The target is an mRNA interferase from Paenibacillaceae.

Target sequence: MAQIIDWLQTERTIQRGELYLCDLPAERGSVQSKYRPVIILQNNTGNRHSPTTLIAPLTRQNKPLPTHVHLREGIAGLLYDSHVLCEQIRTIDKSCLAKYIGKIDFDTEEFRNIEKSILISLGFK

Starting minibinder: GLSAEERAEIFAKRAFEGKRKLAAKRGLPPPTPEEFDLLAAAFRQTRTVKQANDVVLNFLPLAVDDAEIDFMNDFSREAQRVFAQ

The two are predicted to dock like this:
């Protein structure tokens, strides 16, 4: 049975750079899934055709690392300063994405910083 | 355990009070009794924690912030407890 809630809202195709509230699956040693904001990092061809996507979570905690990217409050609909944890990139099932928050445009310094931090996380320059 | 009707009432009361509190914090009007009835009807269709969480997420048309995230995590924990009964 399709959920009644799915019938009440417009289906959206996810896009790279979008922020969602996400029901992140439980990890080893964790009892429960946890809702956290995430950014979509997968290319849009993958976003159209795959049941999964690639994300990085956001946190309000400021732990200064080269793989953490500061997003000022107001960017992409964020109500508070937030930090993208680019070293925590992971694959999730799209069904874990819950509520759209906003989008960071590709032509922004914020998005370029995220790209640099992903490269650092993966051992590139 | 609990019937679908009993679960629906527990969830609807919790989600309705959560929306009322979030709306008050943001200066928005509180949810209406008609919204409660729709909410209860939606929860009667749920069979899993994920489905119950999805009902709440669609019921809360407010901006995503820490209060909403905290509420969602608290709701999810209670839903897990209720479905375990």
């Amino acid at each position: 049975m399709a959920q009644i809630i799915d019938w009440l809202q417009t289906e959206r195709t996810i896009q790279r750079g979008e922020l969602y509230l996400c029901d992140l699956p439980a990890e080893r040693g964790s009892v429960q899934s946890k809702y956290r904001p995430v950014i979509i990092l997968q290319n849009n061809t993958g976003n159209r055709h795959s049941p999964t996507t690639l994300i990085a979570p956001l946190t309000r905690q400021n732990k200064p690392l080269p793989t953490h990217v500061h997003l000022r409050e107001g960017i992409a609909g964020l109500l508070y300063d937030s930090h993208v944890l680019c070293e925590q990139i992971r694959t999730i099932d799209k069904s874990c994405l819950a509520k759209y928050i906003g989008k960071i445009d590709f032509d922004t310094e914020e998005f370029r910083n995220i790209e640099k931090s992903i490269l650092i996380s993966l051992g590139f320059k | 355990g609990l019937s679908a009707e009993e679960r629906a009432e527990i969830f609807a009361k919790r989600a309705f009070e959560g929306k009322r509190k979030l709306a008050a914090k943001r200066g928005l009007p509180p949810p209406t009794p008609e919204e409660f009835d729709l909410l209860a009807a939606a929860f009667r269709q749920t069979r899993t924690v994920k489905q119950a969480n999805d009902v709440v997420l669609n019921f809360l048309p407010l901006a995503v912030d820490d209060a909403e995230i905290d509420f969602m995590n608290d709701f999810s924990r209670e839903a897990q407890r209720v479905f375990a009964q």

All structures and binding outcomes here are computed, not measured.

Round 1 is Q51->N + N58->D + V64->F, and the prediction leaves the starting design, our baseline, as the better binder. The binder's Q51 and N58, in helix 3, have no stable contacts, while its loop residue V64 rests against target L21, K99 and I101. A phenyl ring may be too large there, but the variant cannot be placed reliably, and any of the mutations could be responsible.

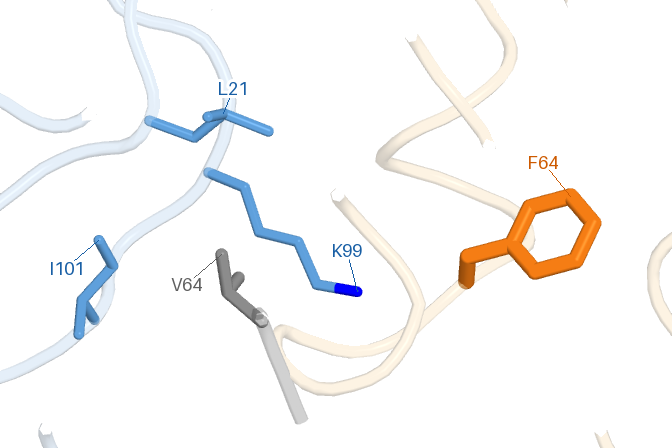
V64->F laid onto the earlier pose, with the old side chain gray, the new one orange and target L21, K99 and I101 blue. The close-ups each come from a single predicted structure, whose polar contacts are dashed; a bond that most other predictions lack is treated as absent in the text.

Round 2 brings S76->V. Predicted effect on the binder's hold: looser. The serine, in helix 4, only grazes target Y35. Valine gives no dependable pose, but a branched, nonpolar side chain seems to suit this spot less well than a small hydroxyl.

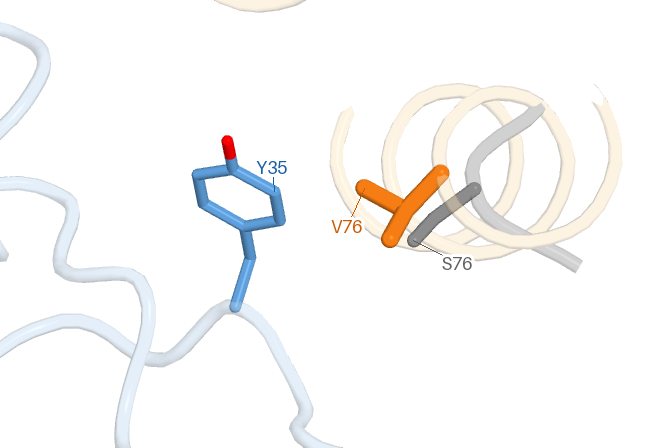
S76->V beside target Y35.

In round 3, Q45->M + N73->F + Q80->S is expected to make the binder less potent. In helix 4, N73 hydrogen-bonds to the backbone of target Y35 and Q80 to target Q32, while Q45 in helix 2 just brushes target I4. Phenylalanine's side chain cannot make that backbone bond and serine may fall short of Q32, though there is no trustworthy pose to check.

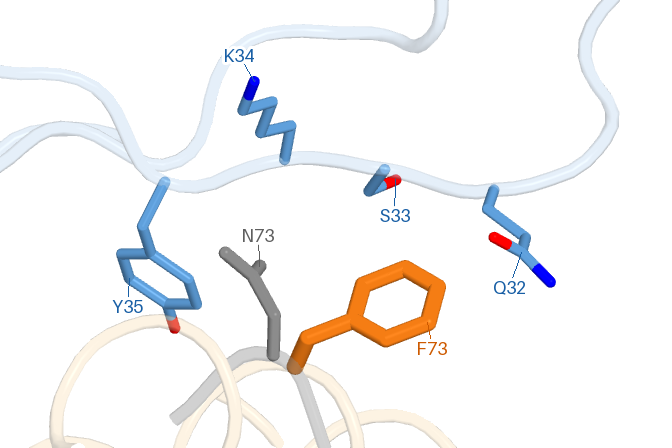
N73->F with target Q32, S33, K34 and Y35.

If round 4's A42->W + N73->W goes ahead, the baseline is predicted to stay the better binder. A42, in helix 2, lies at the edge of target I4, and N73 again gives up its polar group for a ring. The variant's placement is uncertain, so crowding at either site and a lost bond to target Y35 are all plausible.

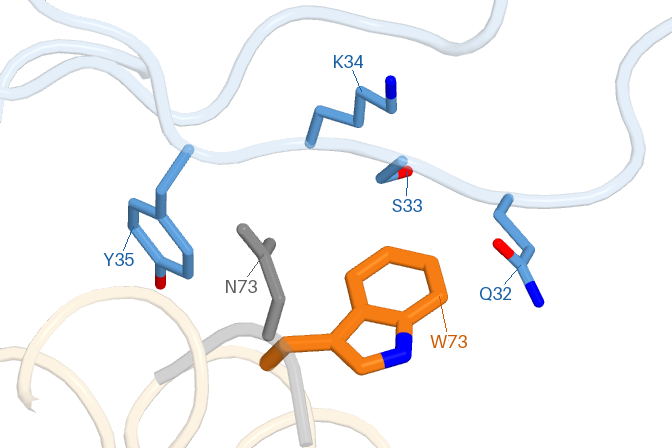
N73->W with target Q32, S33, K34 and Y35.

Round 5 tries A42->L + D54->E. The modelled hold is about the same. L42 now packs against target I4 and W7, and E54 in helix 3 reaches target L8, where aspartate had no steady partner. The contacts do not explain why this brings no gain, and neither mutation is kept.

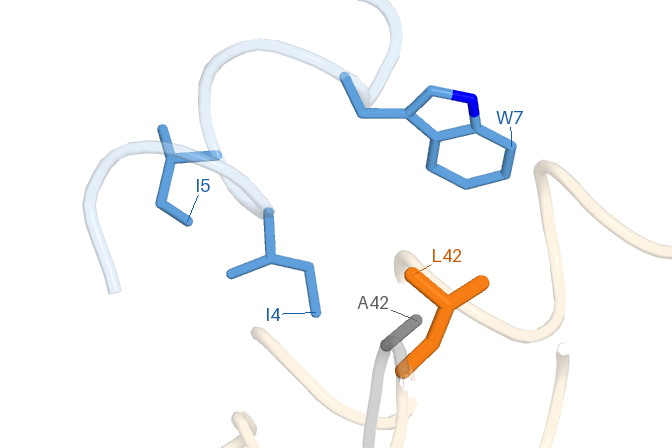
A42->L near target I4, I5 and W7.

Round 6, I69->Y + M72->V + Q80->L, lowers the predicted potency. All sit in helix 4, where I69 lies against target L21 and P37, M72 against target Y35, and Q80 bonds to target Q32. No clear pose emerges. Tyrosine may overfill its patch, valine has less reach than methionine, and leucine lacks glutamine's amide.

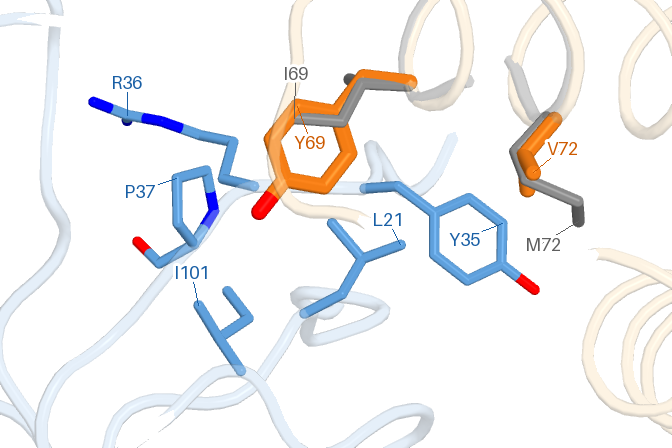
I69->Y + M72->V laid onto the earlier pose, with target L21, Y35, R36, P37 and I101.

With A41->M + L57->P + V64->I in round 7, the baseline is again computed to bind better. A41 in helix 2 skims target I4, and L57 in helix 3 leans on target Y35. Proline could distort that helix, and even isoleucine might crowd V64's site, but without a settled pose these remain guesses.

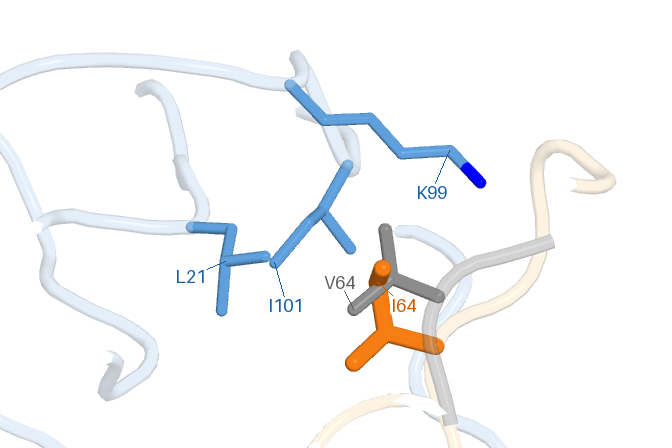
V64->I among target L21, K99 and I101.

Round 8 makes Q51->E + E68->L + N73->D. Predicted hold: tighter. Position 51 has no steady contact before or after, L68 in helix 4 gives up a salt bridge to target K99, and D73 keeps the bond to target Y35's backbone. Elsewhere, binder D66 gains a backbone hydrogen bond to target Y80, while binder L60 and D65 lose their bond to target K99 and packing against target L79, respectively. Aspartate may be the better acceptor for a backbone NH, although its effect is not isolated. This becomes the baseline.

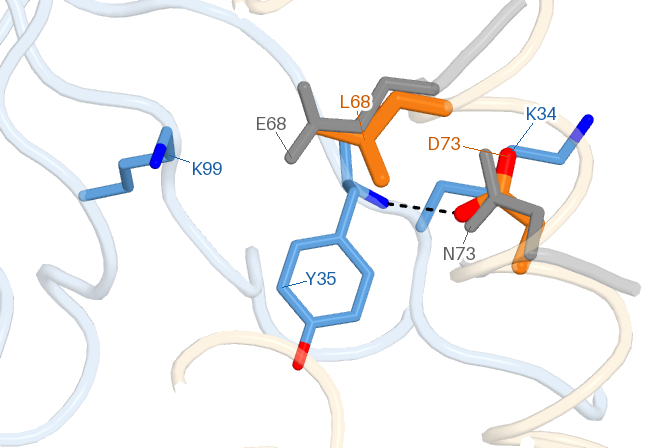
N73->D + E68->L with target K34, Y35 and K99.

Round 9's Q45->N + L57->A + N58->D is predicted to leave the binder less potent. In the new baseline, Q45 bonds to the backbone of target M1 and meets target I5, L57 rests on target A98, and N58 grazes target W7. Shorter side chains or the added negative charge could be the cost, but the variant has no reliable pose.

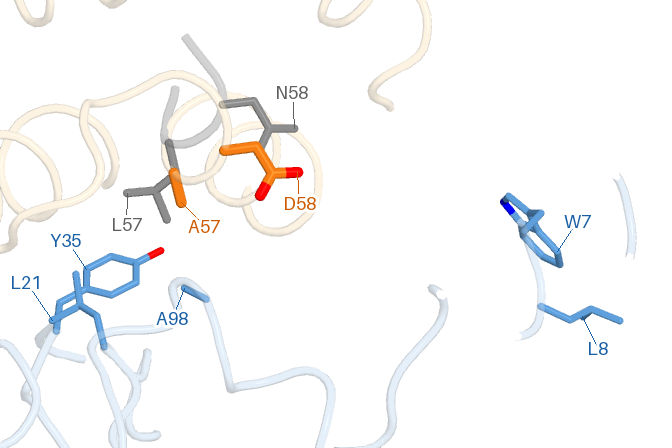
L57->A + N58->D with target W7, L8, L21, Y35 and A98.

Put in N53->L + L62->M for round 10, and the baseline is expected to remain the stronger binder. N53 in helix 3 hydrogen-bonds to target Y35, whereas leucine only brushes target D23 and Y35. In the loop, position 62's backbone bond to target K99 fades to a glancing contact. Either lost bond could account for the result.

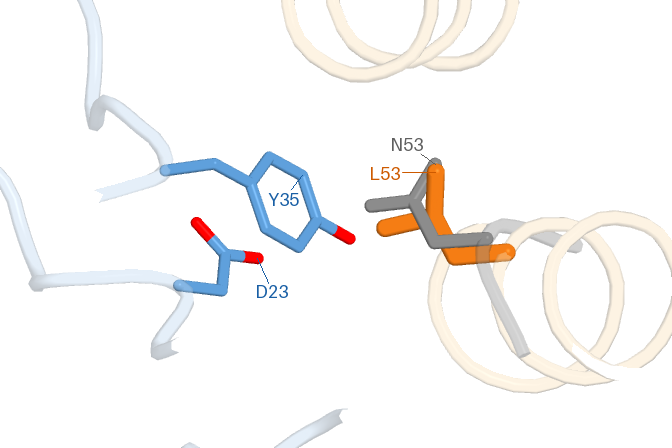
N53->L beside target D23 and Y35.

Round 11 is N53->Y + A63->N. Computed hold: far looser. The amide that bonds to target Y35 is replaced again, and the loop's A63, in light contact with target L79, turns polar. No convincing pose results, but together with round 10 this suggests that position 53 prefers a compact polar side chain.

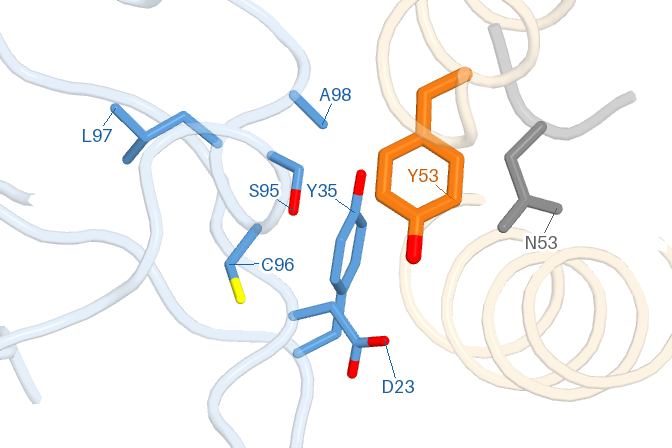
N53->Y with target D23, Y35 and S95 through A98.

In round 12, M72->G + R77->L makes the binder far less potent in the prediction. These helix 4 residues lie against target Y35 and Q32, respectively. The new arrangement is unresolved, but glycine removes the side chain covering the tyrosine and may loosen the helix, while leucine seems a poorer partner for glutamine.

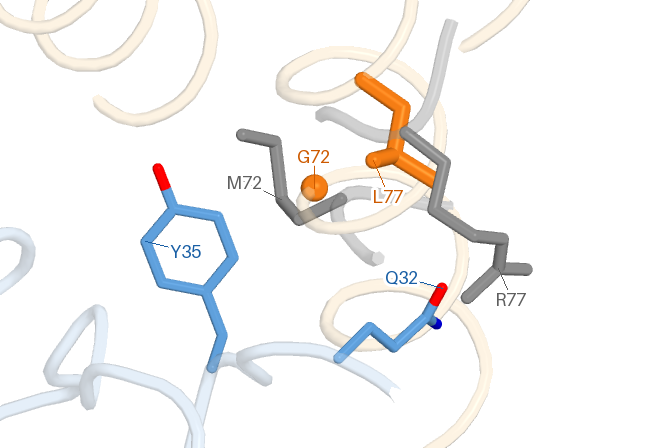
M72->G + R77->L with target Q32 and Y35.

If S76->K goes in for round 13, the baseline is predicted to be outperformed. Serine hardly reaches target S33 and Y35. Lysine lies along Y35, forms a salt bridge with target D23 and hydrogen-bonds to S33, including its backbone. Binder A63 also settles against target L79. Length and a charged tip probably explain the gain, as round 2's valine had neither. K76 is carried forward.

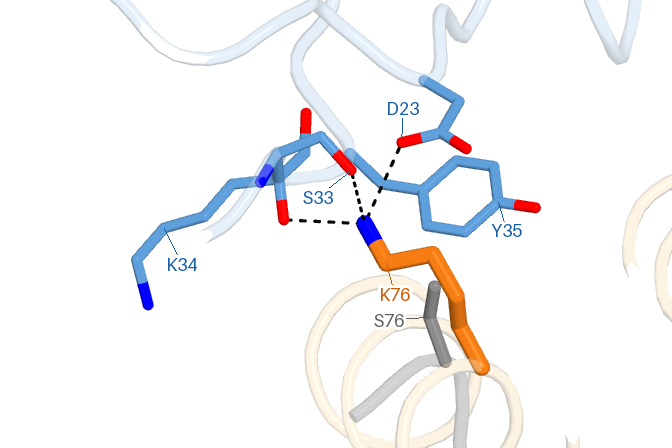
S76->K with target D23, S33, K34 and Y35.

Round 14 introduces L39->Y + T46->F + D65->I. Expected hold: much looser. L39 in helix 2 and the loop residue T46 only skim target W7 and L8, while D65, just before helix 4, contacts target Y80. Aspartate often stabilizes the start of a helix, so the harm may be to the binder's own shape, but no firm pose is available to tell.

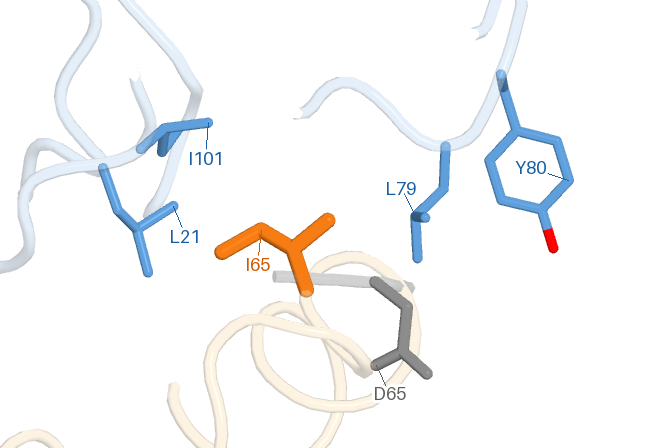
D65->I with target L21, L79, Y80 and I101.

Round 15, L39->M + E51->L, cuts predicted potency sharply. The original residues make only marginal contact with target W7 and L8, and the variant cannot be positioned with confidence. The contacts do not explain so large a drop.

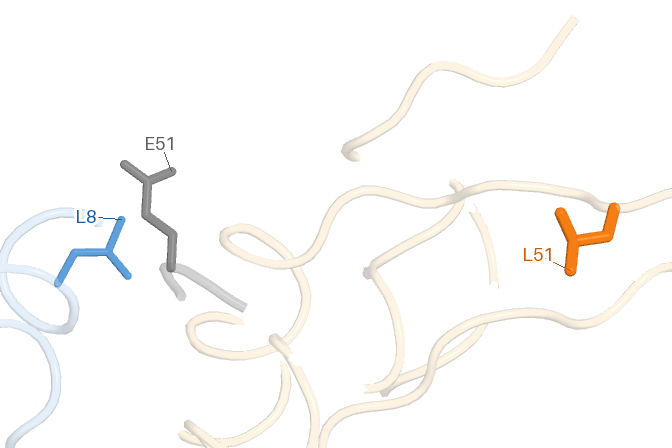
E51->L laid onto the earlier pose, near target L8.

Against round 16's L60->G + V64->N + D66->E, the baseline is modelled as by far the better binder. The loop's L60 merely brushes target K99, but V64 sits among target L21, K99 and I101, and D66 in helix 4 pairs with target R60 and contacts target Y80. The pose is uncertain. Asparagine probably suits the largely nonpolar patch poorly, and the longer glutamate may misalign the salt bridge.

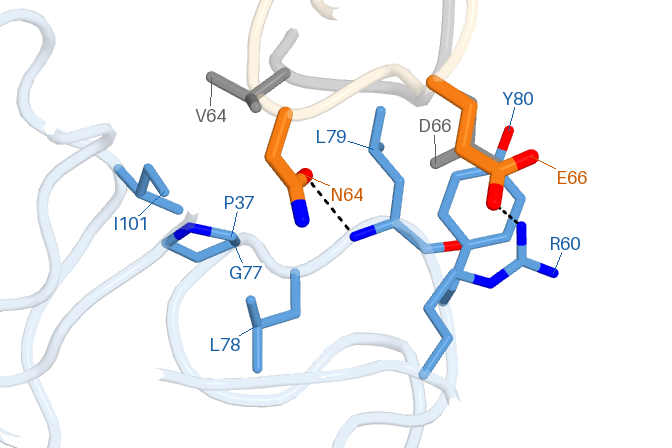
V64->N + D66->E with target P37, R60, G77 through Y80, and I101.

Round 17 is L57->G + L62->G. Predicted hold: far tighter. Position 57 trades packing against target A98 for a backbone hydrogen bond to target K99. G62 lightly touches target G77, K99, Y100 and I101, where leucine grazed only K99. Binder A42 now meets target L8, D54 meets target T10, and K50 bonds to target L97's backbone. In exchange, binder V64 leaves target L21, and D65's packing and D66's backbone bond with target Y80 disappear.

Glycine's small size and flexibility may let the main chain settle closer, in a way that alanine or proline at 57 might not. Neither glycine is tested alone, and both join the baseline.

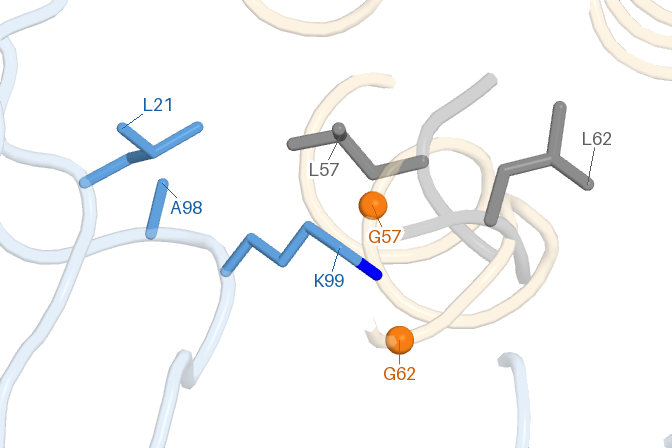
L57->G + L62->G with target L21, A98 and K99.

In round 18, F59->Q + L60->K is expected to render the binder far less potent. F59 in helix 3 packs against target W7, while glutamine finds no lasting partner. K60 keeps the backbone bond to target K99, though it brings a like charge close. Helix 2 also loses packing, L38 with target W7 and A42 and Q45 with target L8, and renewed contacts from V64 to target L21 and D66 to target Y80 do not compensate. Losing the aromatic ring is a plausible cause, but it is not isolated.

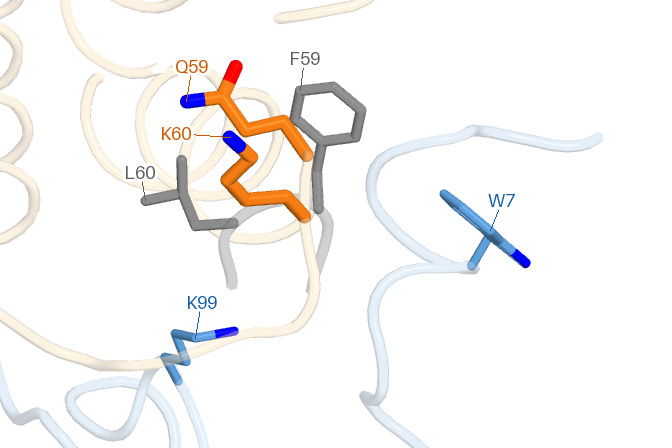
L60->K + F59->Q with target W7 and K99.

The best design overall comes from round 17. It carries Q51->E + L57->G + L62->G + E68->L + N73->D + S76->K, has a confidently modelled interface, and is predicted to bind far better than the start.

Final sequence: GLSAEERAEIFAKRAFEGKRKLAAKRGLPPPTPEEFDLLAAAFRQTRTVKEANDVVGNFLPGAVDDALIDFMDDFKREAQRVFAQ

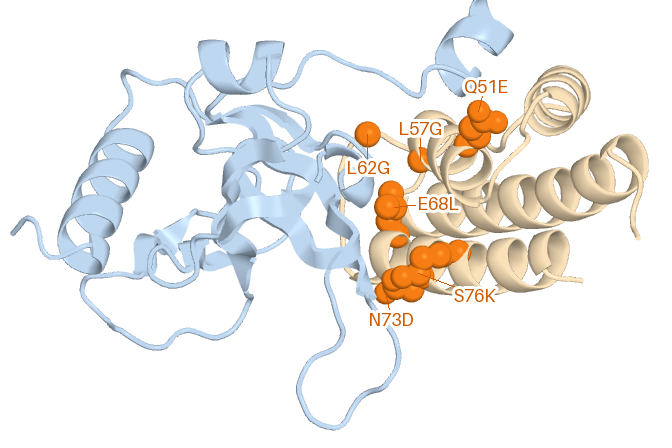
The final complex, with the target pale blue, the binder pale orange and side chains that differ from the start as orange spheres.

For this target, the predictions favor a binder that surrounds target Y35 with both nonpolar packing and well-placed polar groups. On the binder, that means hydrophobic I69 and M72, a compact hydrogen-bonding residue at 53, and a small acceptor such as aspartate at 73. Lysine at 76, reaching target D23 and S33, is the one gain traced to a single mutation. Binder D66 adds a salt bridge to target R60.

Along target K99, they favor a close backbone approach, with glycines at binder 57 and 62 and main-chain bonds from 57, 60 and 61. Valine at binder 64 packs against target L78, K99 and I101 and pairs its backbone with target G77 and L79. The target helix bearing I4, W7 and L8 takes a nonpolar face made of binder L38, L39, A42, V55 and F59, with N58 bonding to the target backbone alongside.

The predictions lean against aromatics at binder 53, 69 and 73, valine at 76, aspartate at 58, replacing V64, and stripping the hydrophobic side chains from 59 or 72. Apart from valine at 76, these warnings come from combined mutations, so treat them as tendencies.